# Tuning a nanobody against a bacterial SET domain-containing protein

The target, a bacterial SET domain-containing protein: MIDIASMVNTQHKFKIRRSAPGMGLGLFAVAPIRKGEFVIEYTGELISNEEADKRRHTKYLFEVDDHTTIDGAARSNAARYMNHFCKPNVEAEIEAGQINFYALRNIEAGEELGYDYGKEYIDEFIKPHGCKCPKHARKQA

The starting nanobody binder, numbered sequentially along its chain: QVQLVETGGGLVQPGGSLRLSCTASGFTSRDSVETWYRQAPGKQRELVAVINRRLRLTNYTDSVRGRFTISRDNTKNMVYLQMNSLKPEDTAVYYCNVNRSESWGQGTQVTVSS

In silico complex, binder last:
Amino acid sequence: MIDIASMVNTQHKFKIRRSAPGMGLGLFAVAPIRKGEFVIEYTGELISNEEADKRRHTKYLFEVDDHTTIDGAARSNAARYMNHFCKPNVEAEIEAGQINFYALRNIEAGEELGYDYGKEYIDEFIKPHGCKCPKHARKQA
Amino acid sequence: QVQLVETGGGLVQPGGSLRLSCTASGFTSRDSVETWYRQAPGKQRELVAVINRRLRLTNYTDSVRGRFTISRDNTKNMVYLQMNSLKPEDTAVYYCNVNRSESWGQGTQVTVSS
């Protein structure tokens, strides 16, 4: 297990460990996080959207606005390890050119963090193959 | 109101390639998800490929994985589908969509025949 909390500019610590089967690594809270609290910034190289379109094999692009994208491929960007959740517990906000994640609800210690990659994306792809996120990996209670 | 225009279809031999283009007007959002669907005669419209605009993440239905590539050009606000190693079963009208809107373009016909 890699502890990369010391590598990010955040007031919280995180652990990177194996997520649910088929999802690879995930980002996990070490201590509780309250609803509405700042969680983590998505950091990386600021590039033009034109340059982002040329980086066709990277998985860590995050568009900031109509002109710029952050390429979060560096390992110092712990936020890159967050997986997609159909029912997310964090949400991104763009603030002064920064991508800042905030808690949508109270988050317990040890809980995996995830955000919605796009409702329409999930609806179109998960139905044929089954969603692996916590909501769809176990039947909704 | 979203308008969708698909181009780039045509007749091609098995093993050939085509590149489809989609222009979406009247809608701009960093959170948009763009998709390609296809519909063969007498069959339901099926998902082919998807791209998340904000993250540029892609996914594909199993029958095209490894052969088709979806991509986006933000400066032209265009979505592409590069189709390689085409097979007769890829014959269909191809449609793009944004955020599962109820608006559909006329589609572009792809015919794979020897």

All structures and binding changes here come from computational prediction rather than lab measurement.

## 1. I51D, R54Q and R56Y

These mutations sit in the binder's CDR2. The starting sequence has no reliable placement on the target, so the old contacts are unknown. According to the prediction, the mutant binds better, and it becomes the parent sequence.

Binder D51 forms a salt bridge with target R56. Binder Q54 rests on target F62 and E63, pairing backbone to backbone with the latter. Binder Y56 lies against target A52, R56 and L61 and hydrogen bonds to target T69. Trading positive charge for an acid and a ring probably suits the target's arginine, though no single mutation can take the credit.

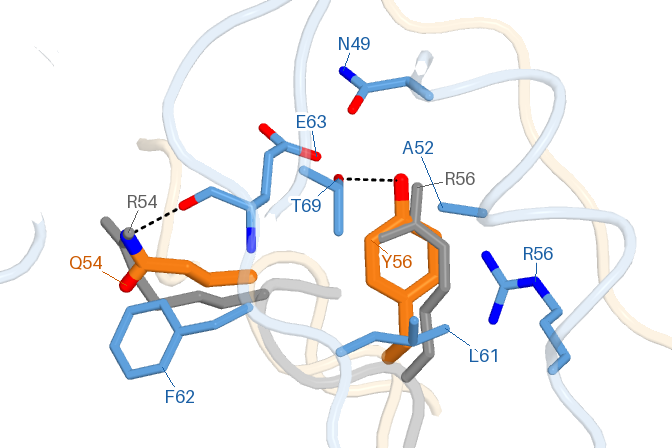
Binder R56Y and R54Q (old side chains gray, new orange) with target R56, L61, F62, E63 and T69 (blue). Only one of the repeated predictions is pictured each time, with dashes for its possible hydrogen bonds; some don't hold up in repeat predictions, and the text doesn't count them.

## 2. R30T, V33I and L57S

In CDR1, binder R30 touches target E63 and D65 and hydrogen bonds to the target V64 backbone, while binder V33 meets target E120 and Y121. CDR2's L57 sits against target Y117 and Y121. With these mutations, the complex is predicted to form far less readily.

No dependable pose emerges. Threonine may lack arginine's reach, and serine offers the tyrosines little nonpolar surface, but the effects can't be separated.

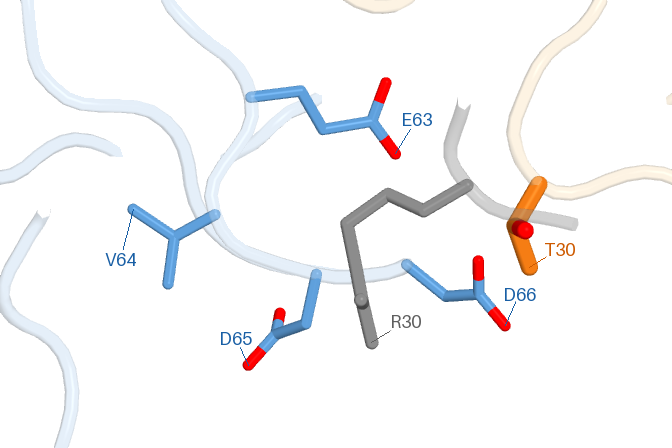
Binder R30T beside target E63, V64, D65 and D66.

## 3. L55I

Binder L55, in CDR2, nestles against target F62 and Y117. L55I is likely a setback for predicted binding.

Isoleucine keeps both partners, but binder Q54 loses a hydrogen bond to the target E63 backbone and binder N52 leaves target Y121. Binder R53 gains a salt bridge with target D53 while approaching the like-charged target R56. Branching closer to the backbone may nudge the loop out of position.

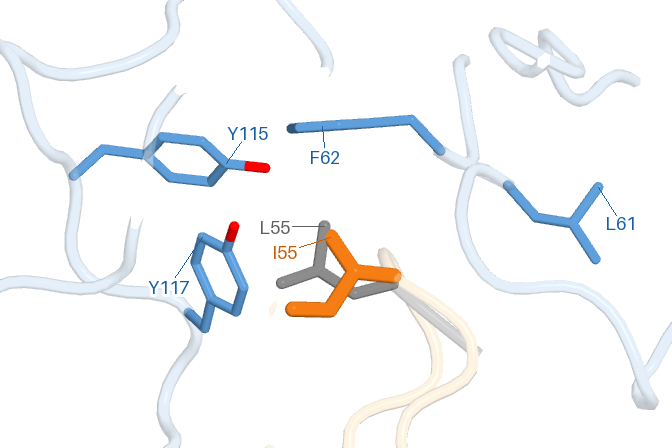
Binder L55I with target L61, F62, Y115 and Y117.

## 4. R30N, L57Y and R100Y

Binder R30 contacts target E63 through D65, and binder L57 touches target Y117 and Y121. CDR3's R100 forms salt bridges with target D123 and E124, near target K119. The computed verdict on this trio: probable severe impairment.

The mutant cannot be placed with confidence. Removing two arginines that face acidic patches plausibly hurts, and tyrosine may be too bulky at binder position 57.

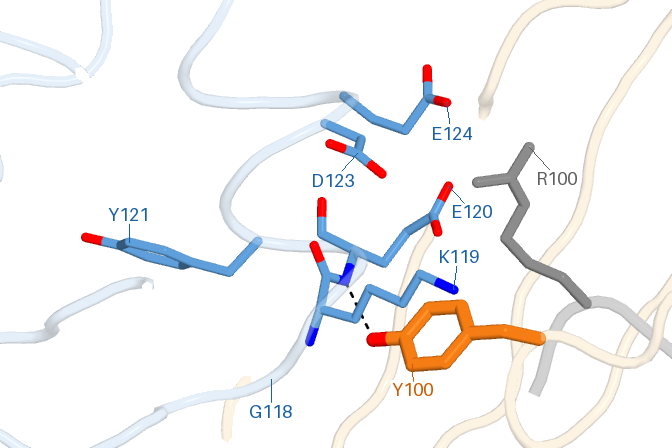
Binder R100Y near target K119, E120, D123 and E124.

## 5. L55M and Y56R

Binder L55 touches target F62 and Y117, while binder Y56 covers target A52, R56, L61 and T69. The prediction has this mutant binding far worse than the parent sequence.

There is no trustworthy structure to inspect. Arginine would replace a well-packed ring with positive charge beside target R56, a likely cost, and methionine's share is unknown.

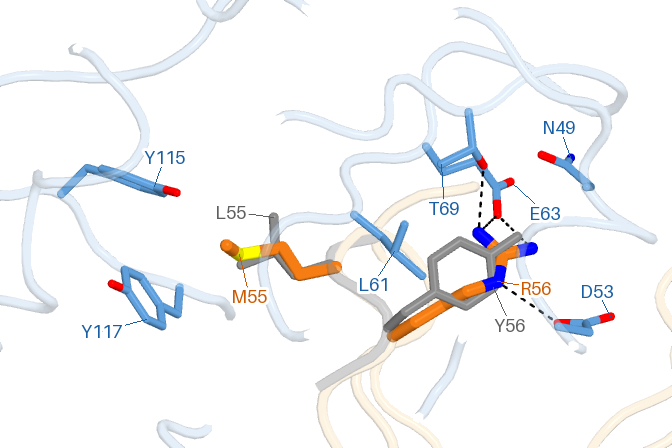
Binder Y56R and L55M with target D53, L61, E63, T69 and Y117.

## 6. R100K

Binder R100 pairs with target D123 and E124. After R100K, the modelled complex forms about as readily, and the parent sequence stays unchanged.

Lysine keeps the salt bridge to target E124, loses the one to D123 and touches E120. It also avoids target K119, while binder N52 slips off target Y121. With the charge preserved, these small trades appear to cancel.

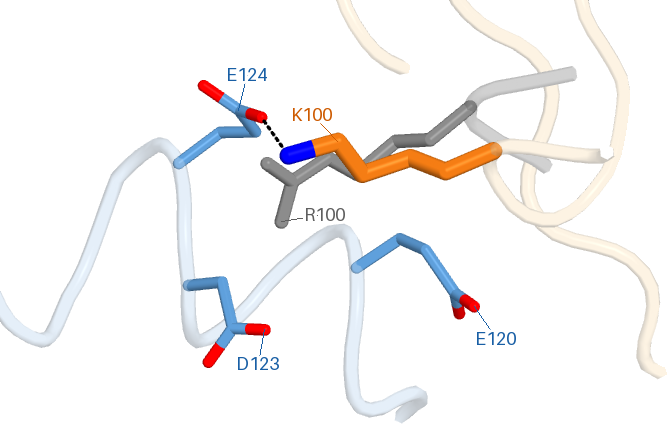
Binder R100K with target E120, D123 and E124.

## 7. V50K, N52I, L55F and T58S

Within CDR2, V50 touches target Y121 and F125, and N52 meets target Y121 and the Y117 backbone. Binder L55 rests on target F62 and Y117, and binder T58 hydrogen bonds to target R56. The set is likely an improvement in predicted binding, and all four mutations carry forward.

Binder K50 forms a salt bridge with target E124, and binder I52 lies across target E120, E124 and F125. Binder F55 meets target F62 and Y121, while binder S58 only grazes the surface. Binder Y56 adds target N49 and D53, although binder Y37 and L47 lose target E124. The new charge pair and aromatic packing are plausible contributors, but neither is isolated.

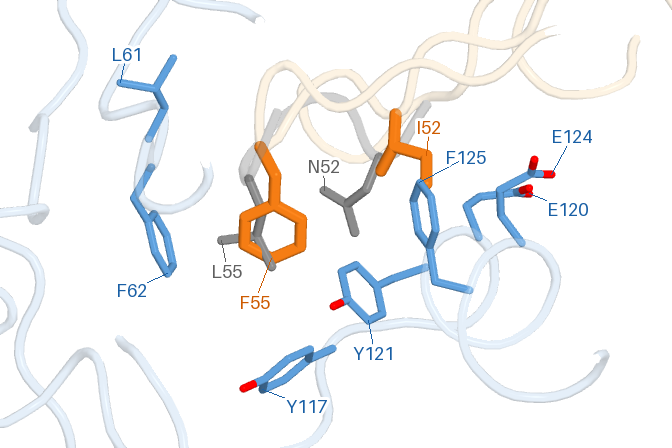
Binder L55F and N52I among target F62, Y117, E120, Y121, E124 and F125.

## 8. Y56R and R100G

Binder Y56 now hydrogen bonds to target N49 and E63 amid broad packing, and binder R100 pairs with target E120. The modelled effect on the target: a probable large impairment.

The binder's new R56 forms salt bridges with target D53 and E63 but sits close to target R56. Binder G100 holds no lasting contact. Repulsion, the missing ring and the lost CDR3 charge pair may together outweigh the new bridges.

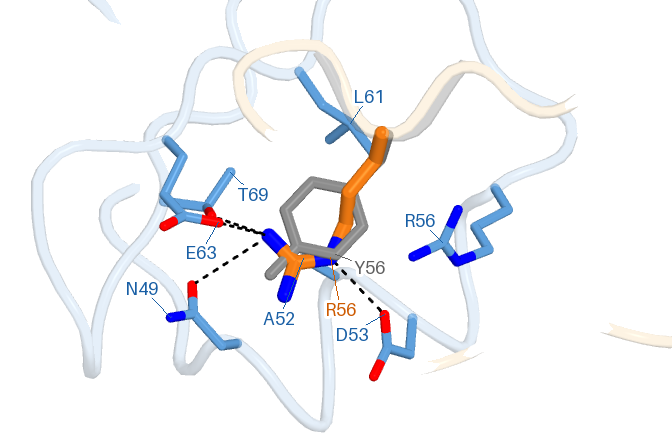
Binder Y56R with target N49, D53, R56, L61 and E63.

## 9. D51N

Binder D51 makes a salt bridge with target R56. According to the prediction, D51N binds far worse than the parent sequence.

Asparagine still hydrogen bonds to that arginine, but binder Q54 loses a hydrogen bond to the target E63 backbone, and framework R72 loses its salt bridge to the same residue. Since aspartate and asparagine are nearly the same size, the negative charge is very likely what matters.

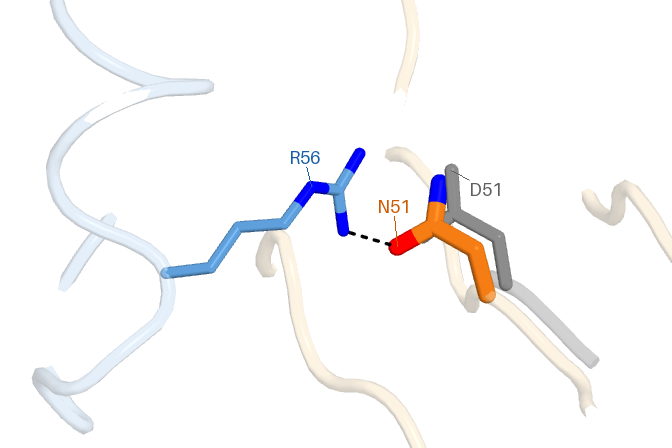
Binder D51N facing target R56.

## 10. R53D, Q54M and L57W

Binder R53 only brushes target E63 and D66. Binder Q54 hydrogen bonds to the target E63 backbone, and binder L57 rests on target Y121 and F125. Upon these CDR2 mutations, the complex is expected to form much less readily.

No convincing binding mode remains. Aspartate would face acidic residues, methionine lacks glutamine's amide, and tryptophan may crowd its site; any of these could be responsible.

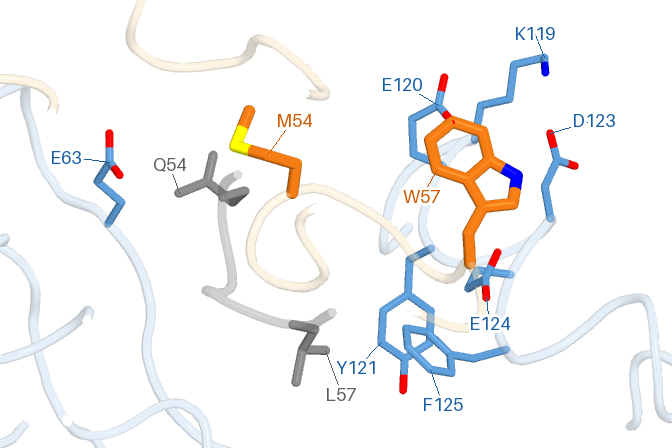
Binder Q54M and L57W laid onto the earlier design's pose, with target E63, Y121 and F125.

## 11. Y56R

Binder Y56 spans target N49, A52, D53, R56, L61, E63 and T69. On its own, Y56R is likely a setback for computed binding.

Arginine again bridges to target D53 and E63 while sitting near target R56, and binder Q54 and R72 each lose an interaction with target E63. A neutral ring seems to suit this mixed-charge patch better. The drop is smaller than in mutant 8, suggesting that R100G adds to the damage there.

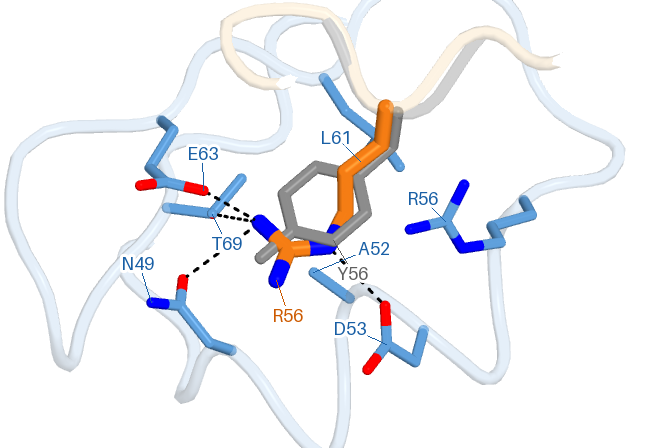
Binder Y56R amid target N49, A52, D53, R56, E63 and T69.

## 12. I52L, Q54R, F55L and Y56R

Binder I52 touches target E120, E124 and F125. Binder Q54 holds the target E63 backbone, binder F55 meets target F62 and Y121, and binder Y56 covers the patch around target A52. The prediction for this combination: probable heavy impairment.

The binder finds no well-defined position. Three mutations restore starting residues, so CDR2 loses two rings and regains two positive charges, which probably undoes much of its fit.

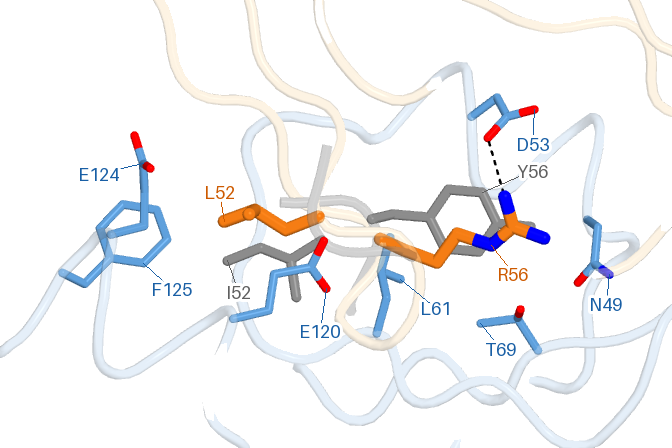
Binder Y56R and I52L with target N49, D53, E120, E124 and F125.

## 13. R30H, D51G, F55K and R100K

Binder R30 contacts target V64 and D65, and binder F55 lies on target F62 and Y121. Binder D51 and R100 pair with target R56 and E120, respectively. This mutant is predicted to bind far worse than the parent sequence.

Its placement is too uncertain to give contacts. D51G removes the charge that mutant 9 points to, and F55K would put a charge into an aromatic patch, making both reasonable suspects.

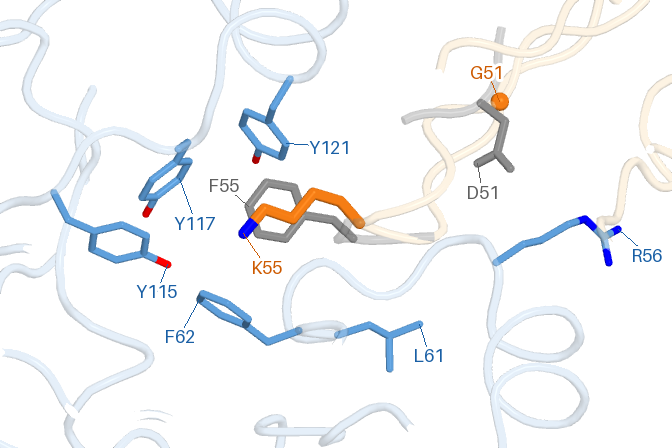
Binder F55K and D51G with target R56, F62, Y117 and Y121.

## 14. S32G

Binder S32, in CDR1, has no consistent contact with the target. With S32G, the modelled complex forms more readily, and glycine joins the parent sequence.

Binder G32 merely skims target E120, so the contacts don't explain the gain. Glycine may let the loop adopt a more comfortable backbone shape.

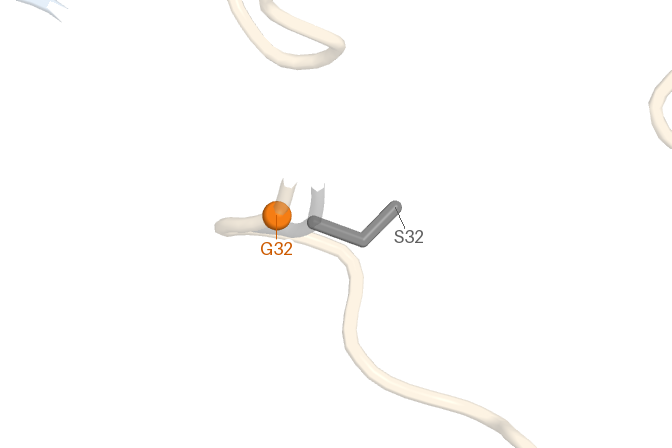
Binder S32G, with no target residue close enough to draw.

## 15. G32F

Binder G32 makes only glancing contact with target E120. G32F is likely a step back in predicted binding.

Phenylalanine finds no stable partner on the target. Contacts again say little, but the result fits the idea that this position benefits from being small or flexible.

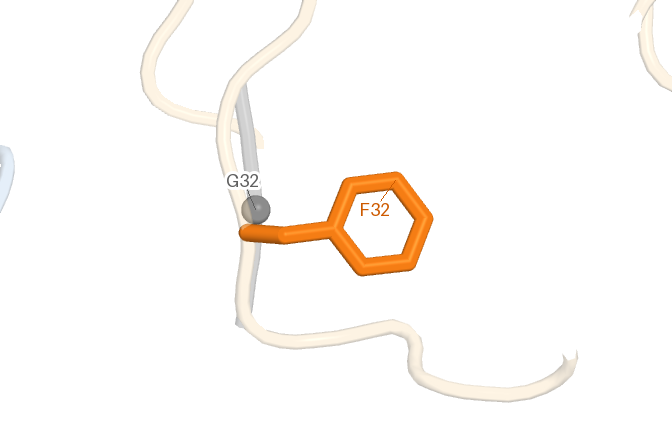
Binder G32F, with no target residue within drawing distance.

## 16. E34N and S101D

Neither binder E34 (CDR1) nor S101 (CDR3) touches the target consistently. The computed call on this pair: probable improvement. Both enter the parent sequence.

Binder N34 hydrogen bonds to target E120, which also gains a salt bridge and a hydrogen bond from binder R53 while losing binder V33 and R100. The backbone of binder L57 now bonds to target R56. Removing an acid near target E120 plausibly eases repulsion. Binder D101 has no steady contact, but an indirect contribution remains possible.

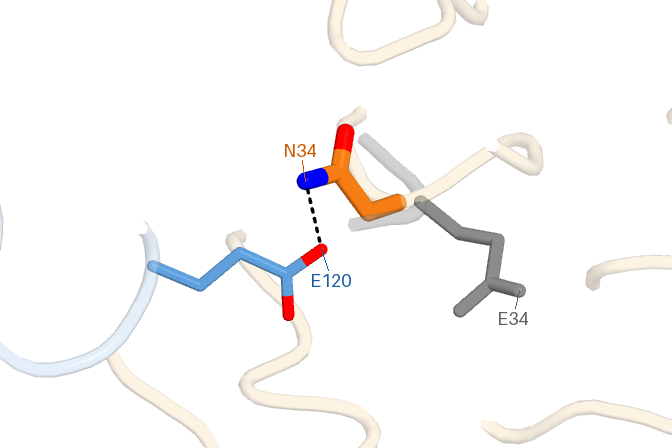
Binder E34N beside target E120.

## 17. N34Q and F55L

Binder N34 hydrogen bonds to target E120, and binder F55 sits among target F62, Y117 and Y121. According to the prediction, the mutant binds far worse than the parent sequence.

No reliable complex results, although both mutations look conservative. Glutamine may be too long for the hydrogen bond, or leucine may underfill the aromatic site. Earlier parents hold a pose with leucine here, so context probably matters.

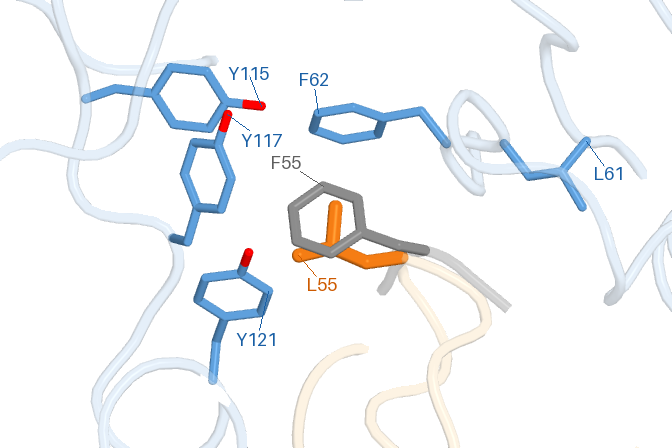
Binder F55L with target F62, Y115, Y117 and Y121.

## 18. R53L, F55M and S58L

Binder R53 pairs with target E120, binder F55 occupies the target's aromatic cluster, and binder S58 hydrogen bonds to target R56. After these mutations, the complex is predicted to form far less readily, so they are dropped.

The pose becomes uncertain. The leucines cannot make those polar side-chain interactions and methionine lacks a flat ring, so all three may contribute.

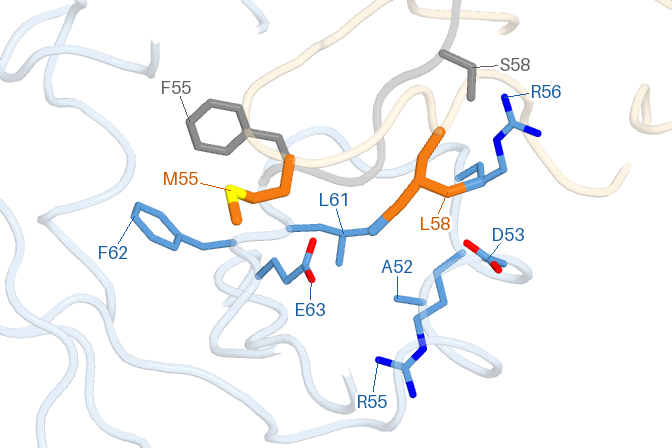
Binder F55M and S58L with target D53, R56, L61 and F62.

## What the predictions favor

The best design is mutant 16, predicted to bind far better than the start and with a confidently modelled interface. It carries S32G, E34N, V50K, I51D, N52I, R54Q, L55F, R56Y, T58S and S101D.

Final sequence: QVQLVETGGGLVQPGGSLRLSCTASGFTSRDGVNTWYRQAPGKQRELVAKDIRQFYLSNYTDSVRGRFTISRDNTKNMVYLQMNSLKPEDTAVYYCNVNRDESWGQGTQVTVSS

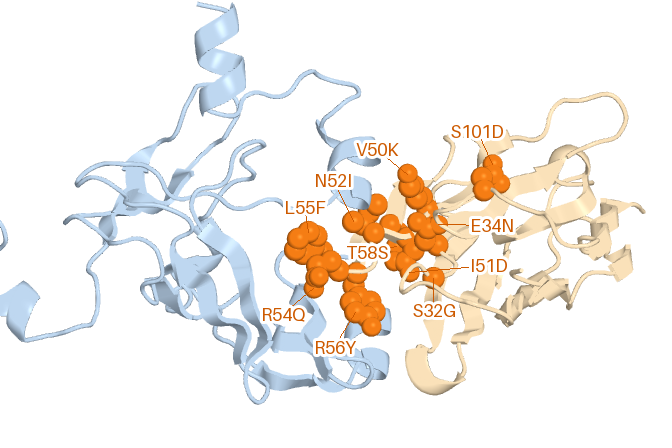
The final complex, with the target pale blue, the binder pale orange and side chains that differ from the start as orange spheres.

The predictions favor an interface carried by CDR2. The clearest evidence supports an acid at binder position 51 to meet target R56, and tyrosine at binder 56 for the mixed-charge patch beside it. Grouped mutations also point to glutamine at binder 54 along the target E63 backbone, phenylalanine at binder 55 against target F62, Y117 and Y121, and aliphatic residues at binder 52 and 57 over target Y121 and F125.

Around that core, target E120 and E124 are best met by positive or neutral hydrogen bond donors such as binder N34, K50, R53 and N59. Framework R72 and N74 engage target E63, and glycine is favored at binder 32.

On the binder, the predictions argue against neutralizing D51 and against arginine at 56, isoleucine at 55 or phenylalanine at 32. Replacing R30 or L57 also looks risky, though those mutations only appear alongside others.